Antibody variants against a PemK/MazF family toxin

An arginine on a target loop sat amid acidic and aromatic side chains of the starting antibody Fv. The target was a bacterial PemK/MazF family toxin from a type II toxin-antitoxin system. All structures and binding effects described here were computed, and none was measured.

The target sequence: MTTEPGQVYLVDLGLAAKIRPMVVVSRKDANAPRALAVCAPMTTASRGSRYEIPVGRPGFLREQSFVNLQGLQSIQYHELKRMIGRLPDKEMQEVRRGLEWVFGLAGAKA

The starting design: VH: QVQLVQSGAEVKKPGASVKVSCKASGYTFTDSYIHWVRQAPGQGLEWMGYINPEDGKTKYNEKFKGKATMTSDTSASTAYMELSSLRSDDTAVYYCARDEGFYINAFDYWGQGTTVTVSS VL: DIVMTQSPSTLSASVGDRVTITCKASQSVDTFLAWYQQKPGKAPKLLISDATSLASGVPSRFSGSGSGTEFTLTISSLQPDDFATYFCQQYKSEPDTFGQGTKLEIK

Structure prediction before any mutation:
């Protein structure tokens, strides 16, 4: 299995966790050393922060939605249940810009 | 196991209102949407709208705006649908159904249905 | 609104038969299509989601196919428990809409 950035999967982390759409933010790598993808959850709830990246209403979601970068985590490939869509390149550019800010990388404004 | 249990049958006169309940169990109530679907006698299924229990947001089929009001009580894990100004053509079975997330999906669990009969 | 049209409206068949029910959408719904089984006096039961995905606990004799505007539910070998009414549902575009139903009767 090889994931690509922008792919949106349903993720099931077990009984304590809600099944949630999560967007893959890690690079495509057919030779990745582990069966993991770095993902951020999607949500309809925004607190108006720089952590929530608006992505409009993608055709596979029911409501106006956000990528919550504060919920970033690695996901095992077997926890990726079904791909339900992909974010457009424009929204993914904003997600990447948000991650630069989250990690305090050079060129990101505070 | 996921279960949706609806309130019992109702017989109402035209002009009255009715409030149908849908109690959820076996999952975290705020993690899923609750949809309402009606089925008139001998007829097909008709989508009425949904509520997101996490934030209380609703969406209505335009046909039922002003007729139906959807609410929820997260402390009771219960969704409600109120029908106002009942008419004889509101006679139907009303189902609640679970959509397991805010993503576009099918309805994986259904309540047993609540029969509402409107007659003079 | 997207109109969902099922055919046939009624189907008579025998135990062991292979049956096919068709659902046509008035415009593309991609793969956002479900199939439900409903028995008299009971709620619908999900059989197939996403056009082809078998729901948990549903026997493998049920299968779904199609995309865009034409979809098919197939029962490969009818069992006595399969005599019911079947509905398709599109959930790509609000309002969600259902087909009018196909009643599968014992011959």
């Amino acid at each position: 299995m090889t994931t690509e950035p922008g792919q949106v999967y349903l993720v099931d982390l077990g009984l304590a966790a809600k099944i949630r759409p999560m967007v893959v933010v890690s690079r495509k790598d057919a030779n990745a050393p582990r069966a993991l993808a770095v993902c951020a959850p999607m949500t309809t709830a925004s607190r108006g922060s720089r952590y929530e990246i608006p992505v409009g209403r993608p055709g596979f979601l029911r409501e106006q939605s956000f990528v919550n970068l504060q919920g970033l985590q690695s996901i095992q490939y077997h926890e990726l249940k079904r791909m339900i869509g992909r974010l457009p390149d424009k929204e993914m550019q904003e997600v990447r810009r948000g991650l630069e800010w989250v990690f305090g990388l050079a060129g990101a404004k505070a | 196991q996921v279960q949706l249990v609806q309130s019992g049958a109702e017989v109402k006169k035209p002009g009255a209102s009715v409030k149908v309940s849908c109690k959820a169990s076996g999952y975290t109530f705020t993690d899923s949407y609750i949809h309402w679907v009606r089925q008139a006698p001998g007829q097909g299924l008709e989508w009425m709208g949904y509520i997101n229990p996490e934030d209380g947001k609703t969406k209505y089929n335009e046909k039922f705006k002003g007729k139906a009001t959807m609410t929820s009580d997260t402390s009771a894990s219960t969704a409600y649908m109120e029908l106002s100004s009942l008419r004889s053509d509101d006679t139907a079975v009303y189902y609640c159904a679970r959509d397991e997330g805010f993503y576009i999906n099918a309805f994986d669990y259904w309540g047993q249905g609540t029969t509402v009969t409107v007659s003079s | 609104d997207i109109v969902m049209t099922q055919s046939p409206s009624t189907l008579s068949a025998s135990v062991g038969d292979r049956v096919t029910i068709t659902c046509k959408a008035s415009q593309s719904v991609d793969t956002f299509l479900a199939w439900y089984q409903q028995k008299p006096g009971k709620a619908p039961k999900l059989l197939i989601s996403d056009a082809t995905s078998l729901a948990s606990g549903v026997p493998s004799r049920f299968s779904g196919s199609g995309s865009g505007t034409e979809f098919t539910l197939t029962i490969s070998s009818l069992q006595p428990d399969d005599f019911a009414t079947y509905f398709c549902q599109q959930y790509k575009s609000e309002p969600d809409t259902f087909g009018q139903g196909t009643k599968l009767e014992i011959k």

HC and LC mark the antibody's heavy and light chains, and numbering is sequential along each chain shown. Each mutant was made from the best design so far and compared with it, and only improvements were kept.

We begin with LC E94D, which left predicted affinity about the same. The CDR-L3 glutamate had formed a salt bridge with target R62, whereas the shorter aspartate made no lasting contact. That bridge seemed dispensable, perhaps because HC D99 and LC D96 also paired with the arginine.

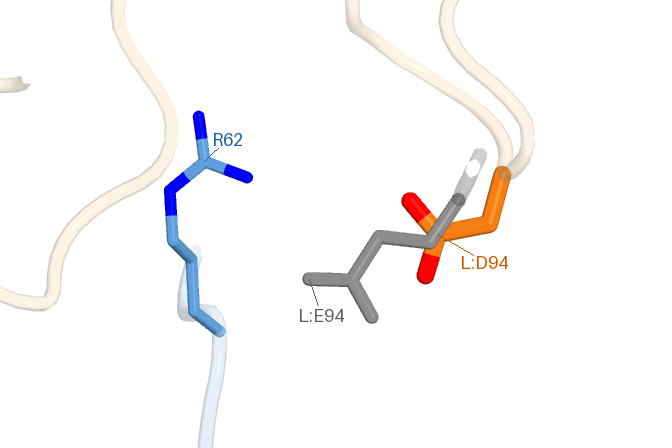
LC E94D beside target R62, with the old side chain gray, the new one orange and the target blue. Here and below, any dashes link polar atoms that lie close in one sampled model; the text goes by what most predictions agree on, which may be fewer bonds.

LC S49E also made little difference in the prediction. Neither serine nor glutamate at this framework position touched the target consistently.

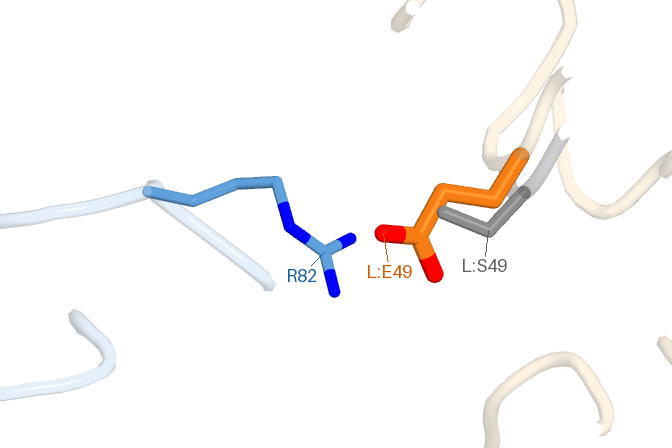
LC S49E with target R82.

With HC I104L, predicted affinity rose, and this mutant became the best design so far. Both CDR-H3 residues made a backbone-to-backbone hydrogen bond with target F60 and rested against F60, L61 and R62. Leucine branches farther from the backbone and may have fitted more comfortably, but the unchanged contacts did not explain the gain.

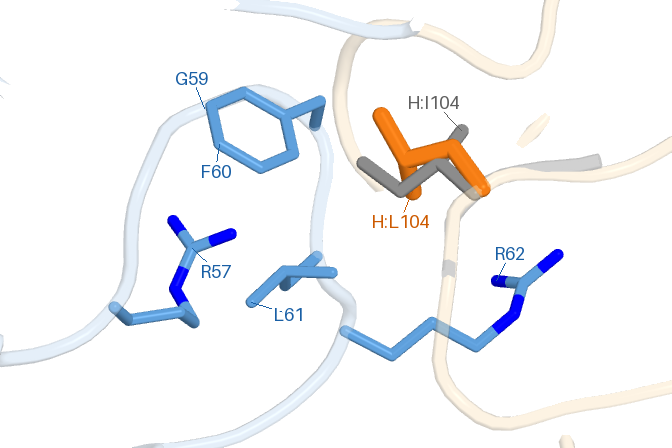
HC I104L with target G59, F60, L61 and R62.

HC K57R came out level in the prediction. In CDR-H2, the lysine had only grazed target E63. Arginine formed a salt bridge with it, and HC D55 no longer sat near that like charge, yet no clear benefit followed.

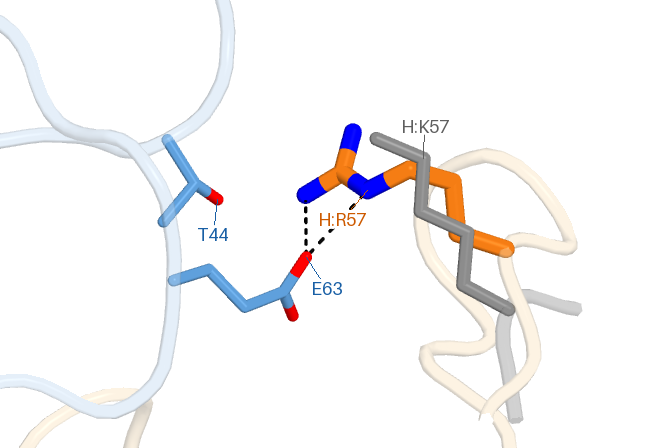
HC K57R with target T44 and E63.

Predicted affinity with LC E94Y held steady. The glutamate by now only brushed target R62, while tyrosine lay against it and hydrogen-bonded to its side chain and backbone. This position appeared tolerant of quite different chemistry.

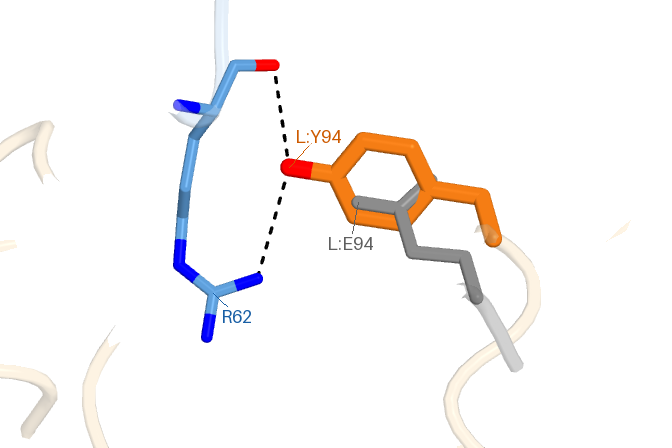
LC E94Y with target R62.

HC E100Q left the modelled interface about as good as before. Charged or neutral, this CDR-H3 residue scarcely reached target I19, so its charge probably mattered little.

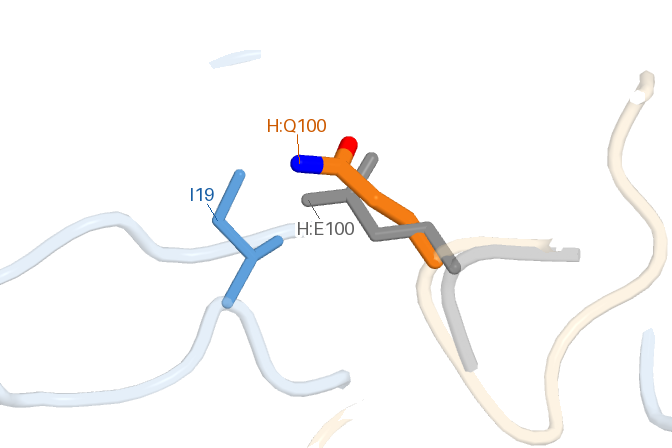
HC E100Q with target I19.

When HC L104Y was combined with LC K92L, predicted affinity fell sharply. HC L104 had nestled against target F60, L61 and R62, while LC K92 in CDR-L3 had no stable contact. The mutant could not be placed reliably on the target, so its contacts were unknown. Tyrosine may have been too bulky, but the two effects could not be separated.

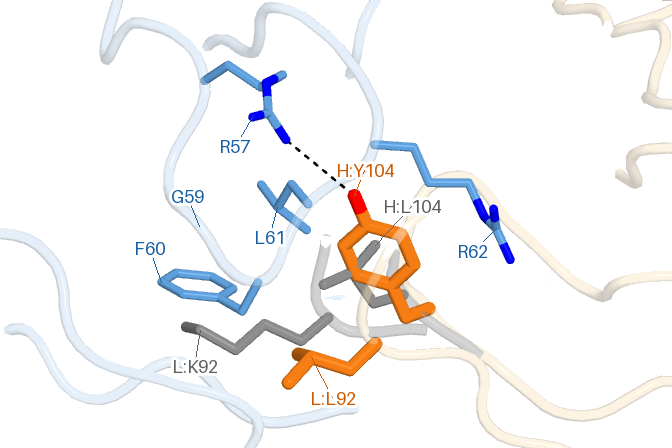
HC L104Y and LC K92L with target G59, F60, L61 and R62.

After HC Y50F, predicted affinity was essentially unchanged. The CDR-H2 tyrosine had lightly touched target R62 and E63, and phenylalanine still skimmed R62, suggesting that the hydroxyl contributed little.

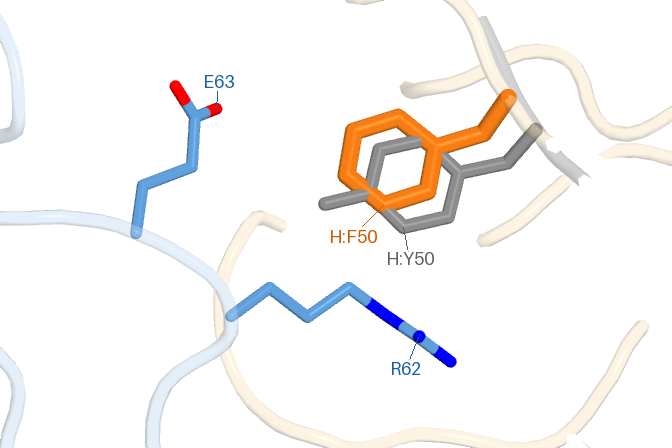
HC Y50F with target R62 and E63.

HC N52P with HC L104F came out behind in the prediction. Proline in CDR-H2 gave up the asparagine's hydrogen bond to target E63. Phenylalanine still covered target F60, L61 and R62, but its backbone bonded to R82 instead of F60, and LC F32 likewise shifted from target F60 to R82. Either the lost polar contact or this rearrangement could have been responsible.

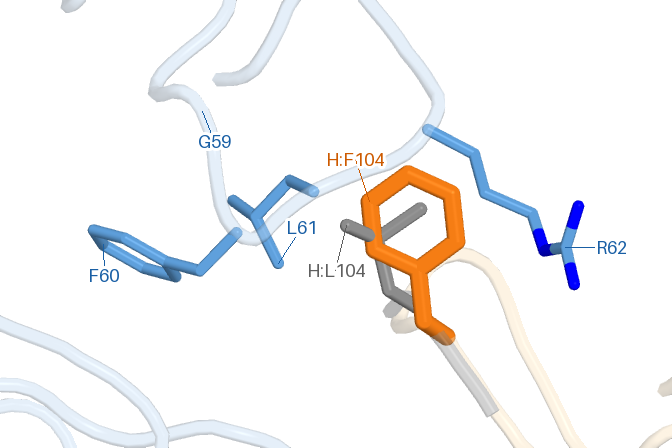
HC L104F with target G59, F60, L61 and R62.

With HC D99Q, the modelled interface improved, and the change was kept. The CDR-H3 aspartate had formed a salt bridge with target R62; glutamine hydrogen-bonded to it and lay alongside it. HC N105 lost its backbone bond to the arginine, but LC E94 and LC D96 regained their salt bridges. A neutral partner here may have let the arginine settle toward those acids.

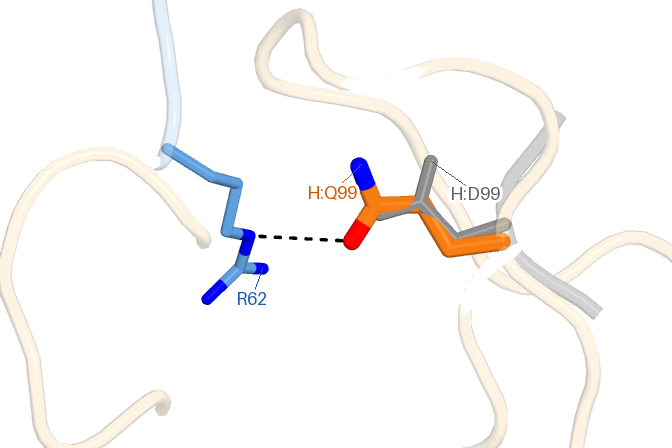
HC D99Q with target R62.

For HC N52M together with HC N105S, predicted affinity was lower. Methionine lost the hydrogen bond to target E63, and serine in CDR-H3 lost a faint contact with target R62. A new salt bridge from HC K57 to target E63 apparently did not compensate, though neither change could be blamed alone.

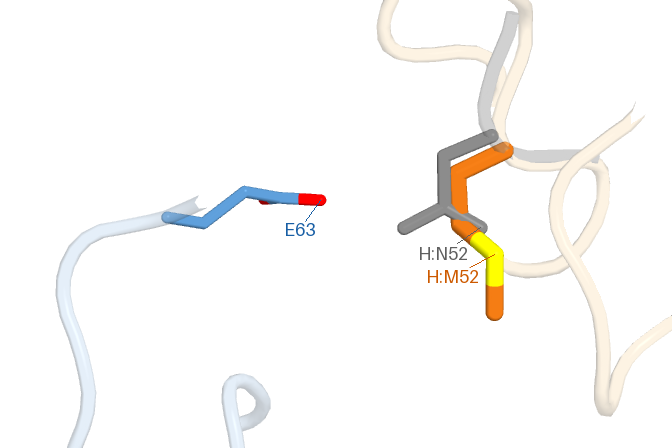
HC N52M with target E63.

HC Y103L came out far behind in the prediction. The CDR-H3 tyrosine had spanned target L10, P21 and I84, a hydrophobic patch on the strands. Leucine kept only target L10 and touched F60, which LC F32 no longer reached. The smaller side chain probably could not cover the patch.

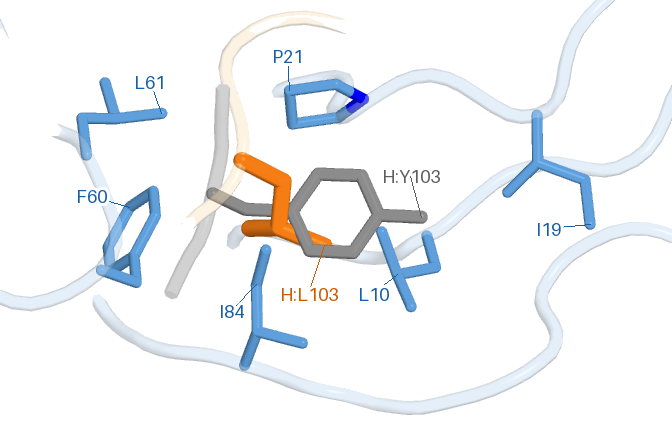
HC Y103L with target L10, P21, F60 and I84.

When HC F102P was paired with HC Y103F, the modelled interface deteriorated. HC F102 had lain against target P21, M42, T43, T44 and L61, of which proline reached only P21. The neighbouring HC F103 kept target L10 but lost P21 and I84. Both changes reduced packing, so both may have contributed.

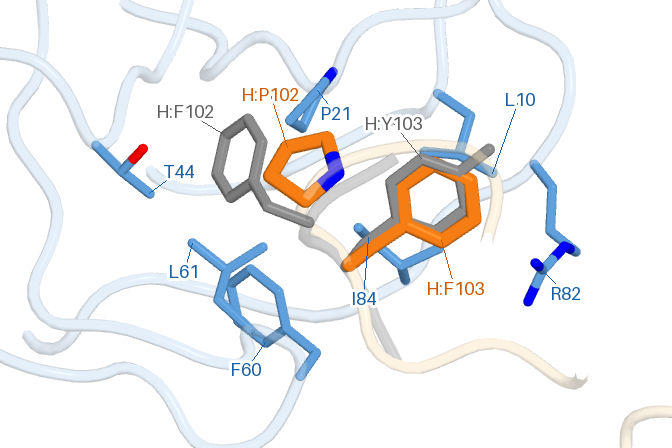
HC F102P and HC Y103F with target L10, P21, T44, L61 and I84.

With HC D31R and HC Y50N, predicted affinity fell. The CDR-H1 aspartate had grazed target K18, whereas arginine put a positive charge near target R20. Asparagine only brushed target R62, where the tyrosine ring had rested. Repulsion and lost packing were both plausible causes.

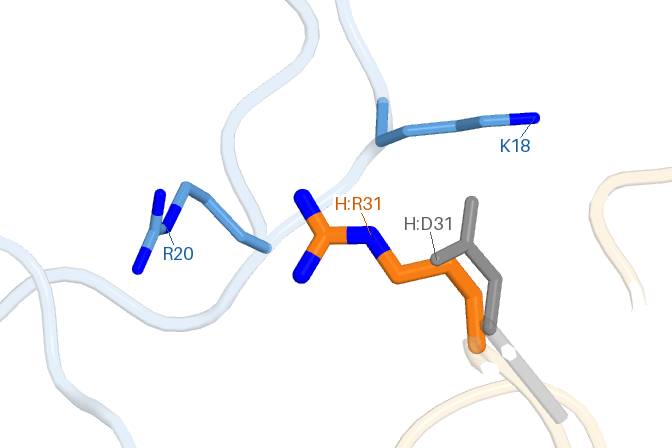
HC D31R with target K18 and R20.

HC F102P by itself came out behind in the prediction. Proline preserved the backbone hydrogen bond with target R62 and the contact with P21, but lost M42, T43, T44 and L61. This change alone was therefore enough to cause a loss, perhaps through reduced packing or a constrained loop.

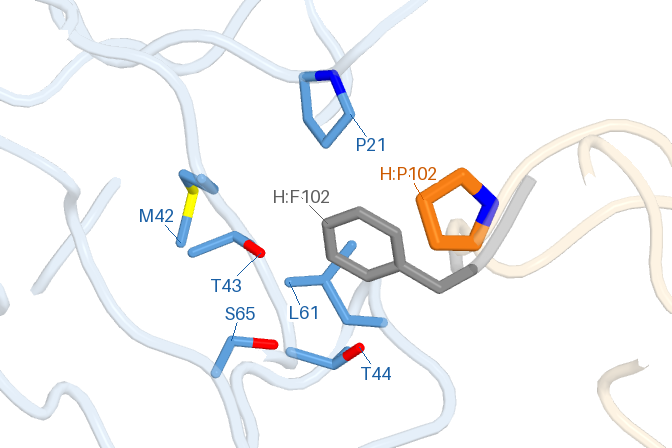
HC F102P with target P21, M42, T43, T44 and L61.

For HC D55T with HC K57R, predicted affinity was higher, and both were kept. Threonine removed a negative charge near target E63 and rested on A45. Arginine, unlike lysine, formed a salt bridge with target E63 and hydrogen-bonded to the T44 backbone. HC N52 and HC E54 also gained contacts on that loop, although HC F102 lost target P21, M42 and T43. Since HC K57R had been neutral in an earlier design, the gain may have come from threonine or from the combination.

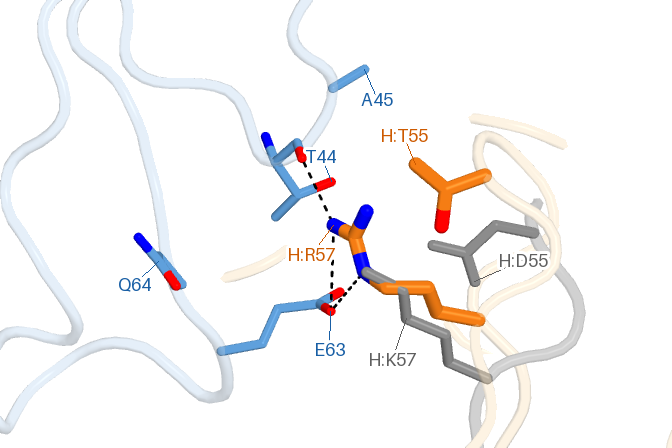
HC D55T and HC K57R with target T44, A45, E63 and Q64.

That mutant was the best overall. It carried HC D55T, HC K57R, HC D99Q and HC I104L, and its predicted affinity was far higher than that of the start.

The final design: VH: QVQLVQSGAEVKKPGASVKVSCKASGYTFTDSYIHWVRQAPGQGLEWMGYINPETGRTKYNEKFKGKATMTSDTSASTAYMELSSLRSDDTAVYYCARQEGFYLNAFDYWGQGTTVTVSS VL: DIVMTQSPSTLSASVGDRVTITCKASQSVDTFLAWYQQKPGKAPKLLISDATSLASGVPSRFSGSGSGTEFTLTISSLQPDDFATYFCQQYKSEPDTFGQGTKLEIK

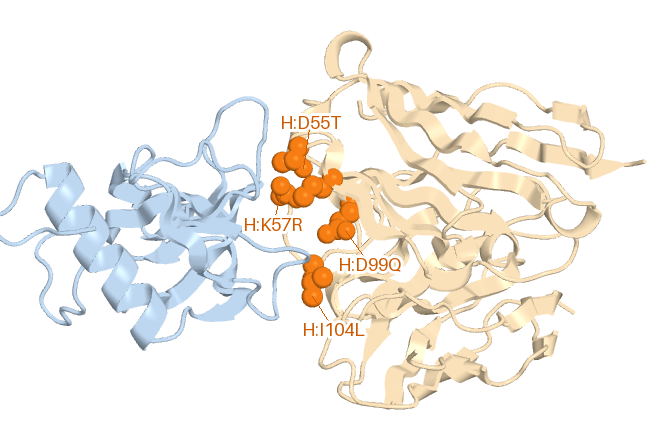
The final complex, with the target pale blue, the antibody pale orange and the changed side chains as orange spheres.

So what did this target want from a binder? Around target R62, the predictions favored neutral glutamine at HC 99, in a pocket that included the rings of HC Y33 and HC Y50 and the acids LC D96 and the more replaceable LC E94. Near target T44, A45 and E63, they favored hydrogen-bonding asparagine at HC 52, with uncharged threonine at HC 55 and arginine at HC 57. HC D31 supplied an acid for target K18 and R20, as LC D50 did for target R82.

On the hydrophobic side, the predictions favored phenylalanine at HC 102, tyrosine at HC 103 across target L10, P21 and I84, and leucine at HC 104 against target F60 and L61. They argued against proline at HC 102 and leucine at HC 103. Less certainly, because these changes came in pairs, they also disfavored aromatic residues at HC 104, a positive charge at HC 31, and losing the ring at HC 50 or the hydrogen bond at HC 52.